Side-chain swaps in a nanobody designed against a Carnobacterium DUF4318 protein

The target was a DUF4318 domain-containing protein from Carnobacterium, possibly a single domain of it.

Target sequence: MKKGFLIDLVDTIPNNPTDDFICRLIEKQCNRDNEKVVFIQREKPIRFCLNDQITYEATLTLTNRAGQLVFCKEI

Starting nanobody (VHH), numbered sequentially along the chain: QVQLVETGGGLVQAGGSLRLSCAASGRTSSIYLMAWFRQAPGTEREFVALITREGFTFYADSVKGRFVISRDNDKNMAYLQMNSLKSEDTAIYYCGAIRRRSRVIPLDSPYFDYWGQGTQVTVSS

Every structure and binding outcome here was predicted by computation, and nothing was measured.

1. The G55N mutant, altered in CDR2, had about the same predicted affinity as the starting design. G55 had made a backbone hydrogen bond to N64 in a target loop, whereas asparagine only grazed that residue. In CDR3, R101 lost its salt bridge to target D8 while R103 gained contact with it. The working design remained the starting sequence.

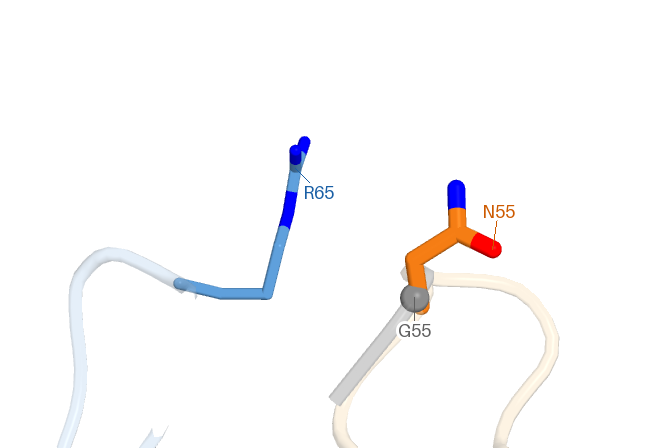
G55N near target R65, with the old side chain in gray, the new one in orange and target residues in blue. In every panel, a dashed line is a polar contact in that particular model; the text follows the consensus of the predictions, so the two can differ.

2. F58M, also in CDR2, was judged probably a far worse binder and was dropped. The phenylalanine had rested against L6 and F71, hydrophobic residues on the target's strands, and with methionine the nanobody could not be placed reliably. Methionine is hydrophobic too, but its flexible chain may have been a poor substitute for a flat, rigid ring.

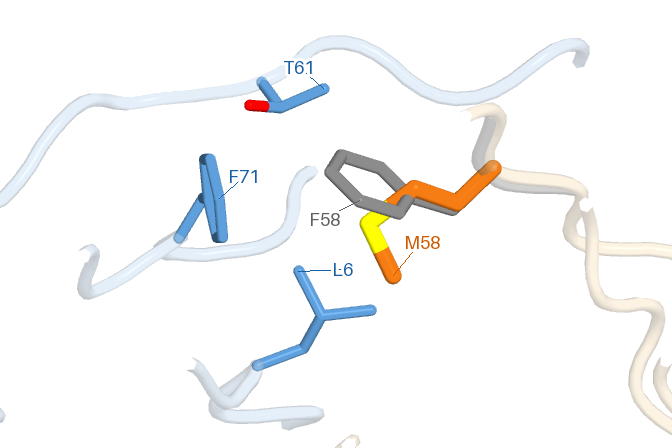
F58M laid onto the earlier design's pose, with target L6, T61 and F71.

3. The CDR3 swap Y111I weakened the predicted interaction and was not kept. Tyrosine had lain against K2 at the target's N-terminus, while the shorter, branched isoleucine made no lasting contact. The salt bridge from binder R101 to target D8 also disappeared, but it had done so without penalty in G55N, so the cause remained uncertain.

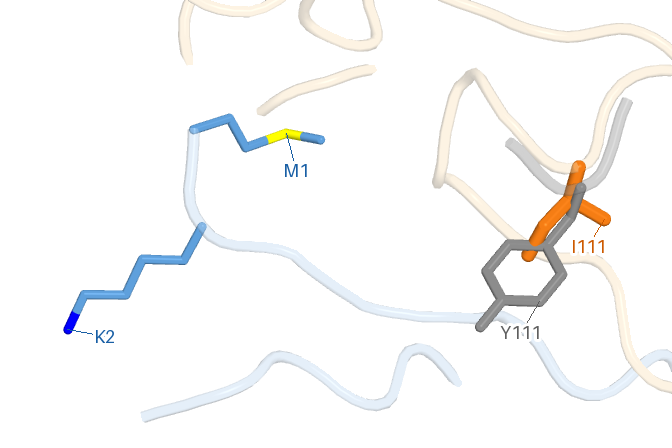
Y111I with target M1 and K2.

4. Y32F, in CDR1, probably left the nanobody binding just as tightly, and the working design was unchanged. Removing the tyrosine hydroxyl removed a hydrogen bond to target D8, and the remaining ring had no consistent contact with the target. That bond therefore appeared to contribute little on balance.

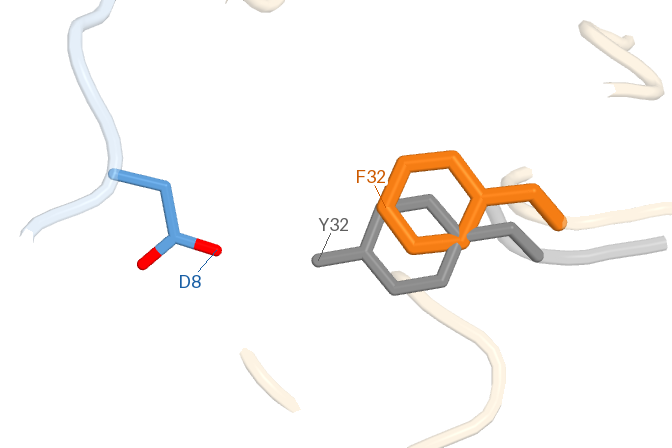
Y32F with target D8.

5. With I98L in CDR3, the nanobody's hold was predicted to tighten, and this mutant became the working design. Neither isoleucine nor leucine made sustained contact with the target. Around target D8, binder R103 gained contact, R101 lost its salt bridge, and E54 brought a like charge close. These shifts did not explain the gain, although moving the side-chain branch at the base of CDR3 may have altered how the loop sat.

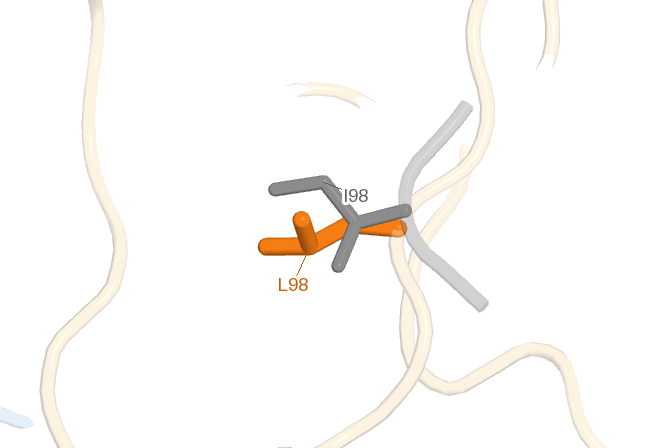
I98L, with no target residue close enough to be drawn.

6. I105M, in CDR3, was a probable large impairment and was discarded. Both residues lay against target L6 and shared a backbone hydrogen bond with it, so the local contacts did not account for the loss. Elsewhere, binder Y32 and R103 lost contacts with target D8, R101 regained its salt bridge there, and R103 met Q29 and R32 on a target helix. Isoleucine's β-branch favors an extended backbone, and it may have steadied the pairing with the target strand better than methionine could.

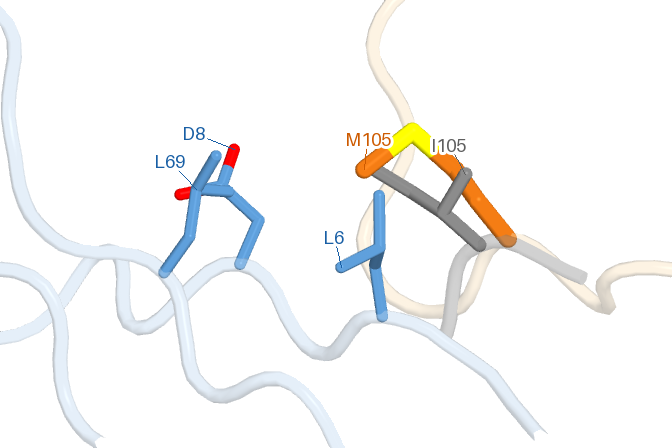
I105M with target L6, D8 and L69.

7. The modelled affinity of the G55D mutant seemed to match that of the working design, which kept its glycine. Aspartate preserved the backbone hydrogen bond to target N64, leaned against target R65 and formed a salt bridge with it. Binder R103 exchanged a contact with target D8 for a salt bridge to D11. The new charge pairs brought no net gain, perhaps because surrendering bound water offset their attraction.

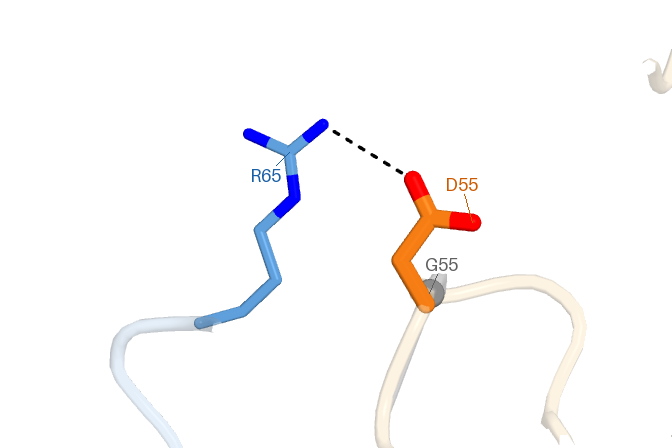
G55D with target R65.

8. F56T, in CDR2, came out as probably a better binder and was carried forward alongside I98L. The phenylalanine had touched target T63 and R65 at the start, but in the working design it merely brushed N64. Threonine settled against target T63 and L69, and binder F58 now reached L69 as well, although R103 lost a contact with target D8. The smaller side chain plausibly let CDR2 fit more closely against the strands.

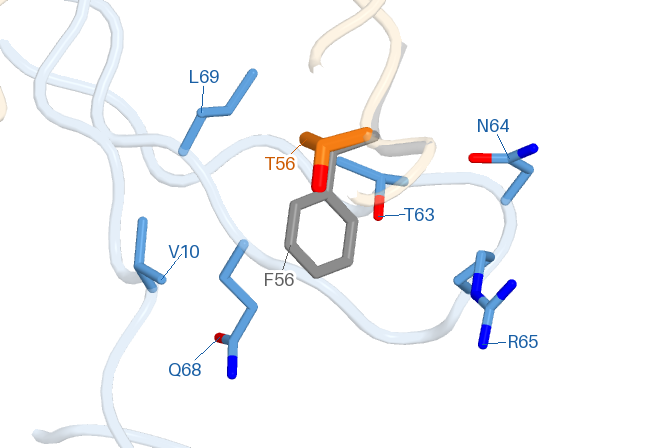
F56T with target V10, T63, N64, R65, Q68 and L69.

9. Y111S left the predicted interaction essentially alone and was not adopted. In this working design the tyrosine only skimmed target M1, and serine had no persistent contact, so there was apparently little to lose. Isoleucine had fared worse here, but in a design where the tyrosine lay against target K2. Either that context or the difference between the two side chains could have mattered.

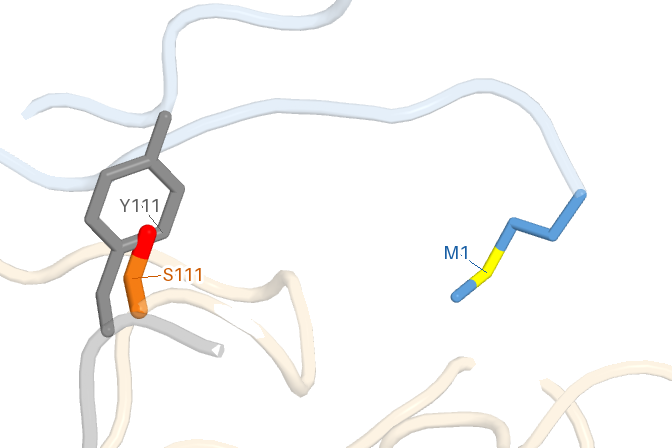
Y111S with target M1.

10. I105M, now made alongside I98L and F56T, probably left the nanobody binding far less tightly and was again rejected. Methionine still kept the backbone bond and side-chain contact with target L6. Farther away, binder Y32 and G55 lost hydrogen bonds to target D8 and N64. Binder E54 moved from target D8 to A66, T56 touched target T61, and D61 paired with target K73. The repeated penalty suggested that the shape of residue 105 helped to position the wider interface.

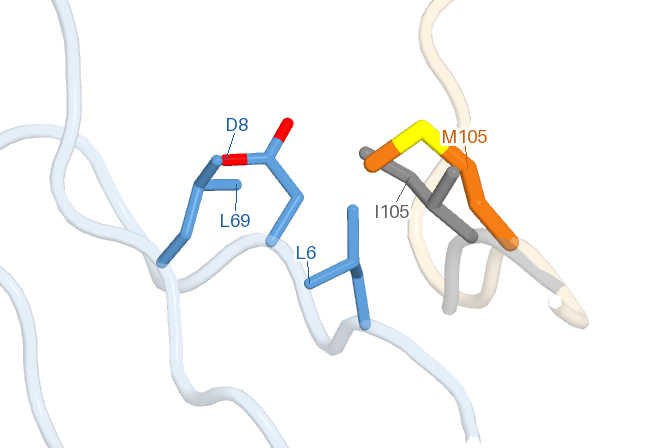
I105M with target L6, D8 and L69.

11. With R103K in CDR3, the nanobody's grip was expected to hold steady, and the working design retained arginine. Arginine had hydrogen-bonded to the backbone of target D8 through both its main chain and its side chain, and had formed a salt bridge with target D11. Lysine kept only the main-chain bond, while binder T57 gained hydrogen bonds to target N64. Either the arginine's side-chain contacts were dispensable or the gain in CDR2 offset their loss.

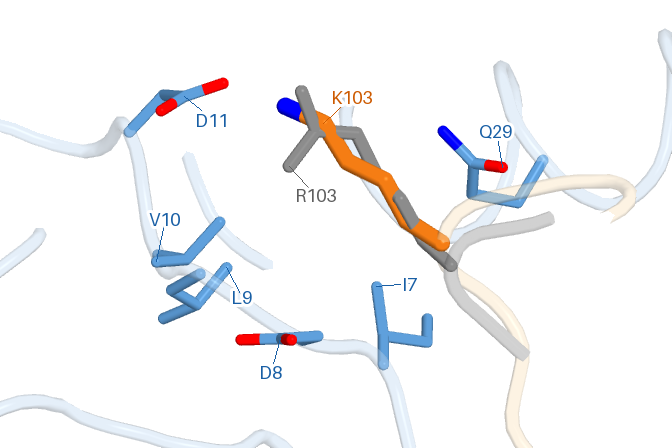
R103K with target I7, D8, L9, V10, D11 and Q29.

12. F58D amounted to a severe impairment of predicted binding and was set aside. By this stage the phenylalanine covered target L6, T61, L69 and F71, and the aspartate mutant yielded no trustworthy arrangement of the complex. A short, charged side chain would be expected to leave this largely hydrophobic patch uncovered and to be costly to bury against it.

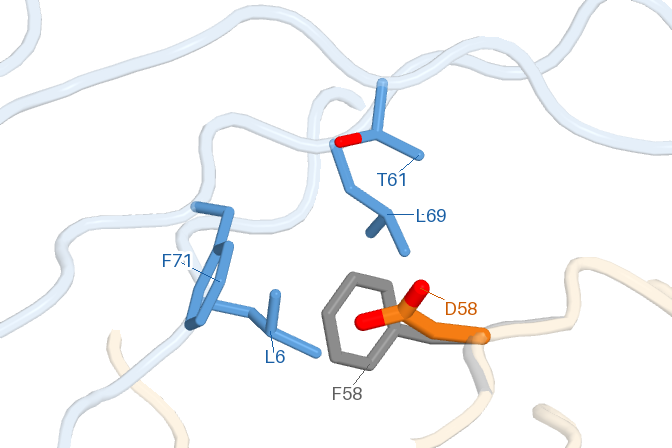
F58D laid onto the earlier design's pose, with target L6, T61, L69 and F71.

13. The double mutant Y32W and E54S, spanning CDR1 and CDR2, had a higher predicted affinity and became the working design. Tryptophan gave up the tyrosine's hydrogen bond to target D8 and found no regular partner. Serine removed a negative charge near that same aspartate and made a backbone hydrogen bond to target R65. Binder T57 gained hydrogen bonds and close contact with target N64, while T56 left target L69. Relief of charge repulsion was a plausible contribution, but the swaps were made together and neither could be credited alone.

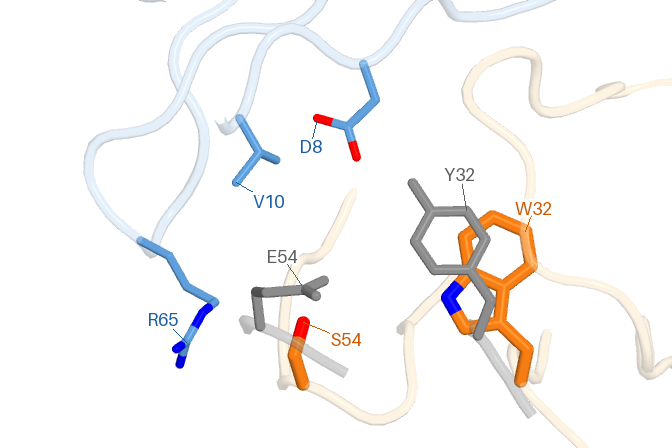
Y32W and E54S with target D8, V10 and R65.

14. F58I was assessed as probably a much poorer binder and was not retained. Isoleucine still touched target L6, T61 and F71 but no longer reached L69, which binder W32 and T56 now contacted, and binder L50 met target L6. The backbone bonds from G55 and T57 to target N64 were lost, as was the salt bridge from framework E44 to target K3. As with methionine, hydrophobicity without a ring seemed insufficient to seat the nanobody in the same way.

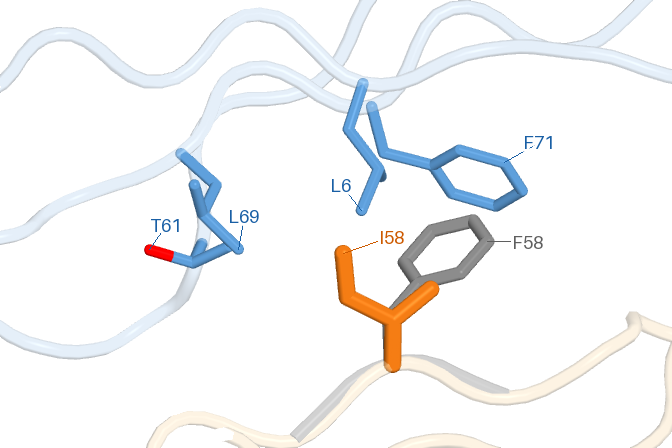
F58I with target L6, T61, L69 and F71, the old binder laid onto the new pose.

15. F58H weakened the computed interaction, and the working design kept phenylalanine. Histidine stayed against target L6 and F71 but lost T61 and L69. Binder S54, G55 and T57 all lost their backbone bonds to the target's N64–R65 loop, and new contacts from T56, D61 and R103 apparently did not compensate. The penalty was milder than for methionine, aspartate or isoleucine, suggesting that a flat ring helped even when it was smaller and more polar.

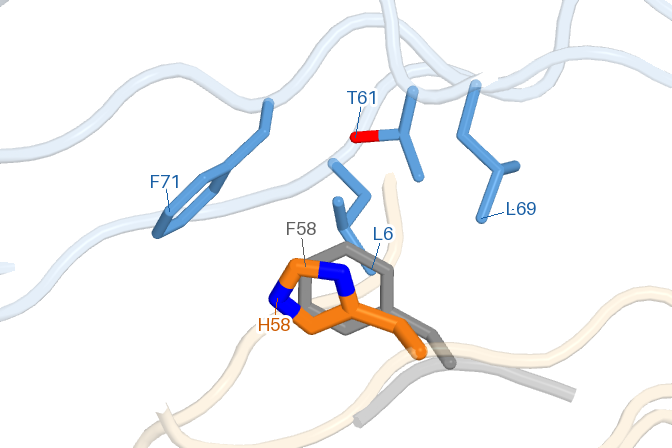
F58H with target L6, T61, L69 and F71.

16. D108G, in CDR3, probably left binding about as tight as before and was not carried forward. Aspartate had lain against target K2 and K3 and hydrogen-bonded to the K3 backbone, whereas glycine made only glancing contact with K2, K3 and G4. Binder V104 and P106 picked up target M1, and Y111 moved its hydrogen bond from the backbone of target M1 to that of K2. The target's N-terminus seemed able to accept alternative contacts.

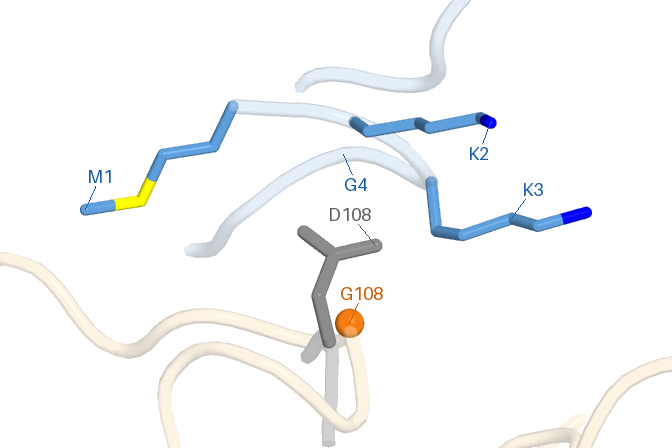
D108G with target M1, K2, K3 and G4.

17. With I105L and L107D together in CDR3, the predicted hold loosened greatly, and the pair was rejected. I105 had paired with the backbone of target L6 and lain against that residue. L107 had paired with target G4 and nestled against G4, F5, L6 and F71. No dependable binding position emerged for the mutant. Placing a charge on that hydrophobic surface was a likely problem, but so was losing the β-branch at 105, and the two effects could not be separated.

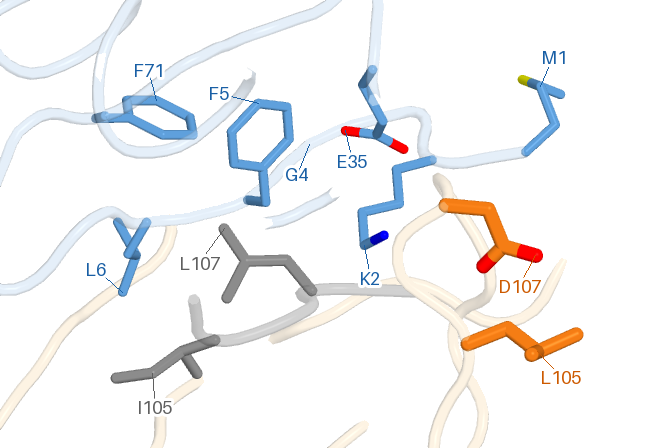
I105L and L107D laid onto the earlier design's pose, with target M1, K2, G4, F5, L6, E35 and F71.

The best design overall carried Y32W, E54S, F56T and I98L. It was predicted to bind far better than the starting nanobody, with moderate confidence in its modelled interface.

Final sequence: QVQLVETGGGLVQAGGSLRLSCAASGRTSSIWLMAWFRQAPGTEREFVALITRSGTTFYADSVKGRFVISRDNDKNMAYLQMNSLKSEDTAIYYCGALRRRSRVIPLDSPYFDYWGQGTQVTVSS

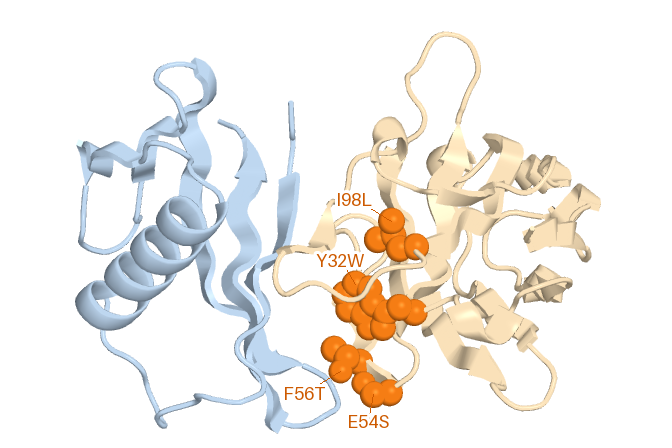
The whole final complex, with the target in pale blue, the nanobody in pale orange and the side chains that differ from the start as orange spheres.

The predictions favored a binder that paired its backbone with the target strand at G4, L6 and D8 and covered the hydrophobic patch around target L6, L69 and F71. Binder L107, I105 and R103 supplied the pairing, and V104 lay against target F5 and Q29. Position 58 called for a hydrophobic aromatic ring, with phenylalanine outperforming every replacement tried, and position 105 favored β-branched isoleucine. Leucine suited the surroundings of 107, although it was never swapped alone.

Around this core, the predictions preferred threonine to a bulky ring at binder position 56, and leucine to isoleucine at 98, away from the target. Tryptophan at 32 and serine at 54 were favored as a pair, in a design whose CDR2 hydrogen-bonded to target N64 and R65. Binder positions 55, 103 and 108 tolerated the swaps tried, and extra salt bridges did not by themselves improve predicted binding. The changes to avoid were a charged, polar or non-aromatic residue at 58, methionine at 105, I105L combined with L107D and, less severely, isoleucine at 111.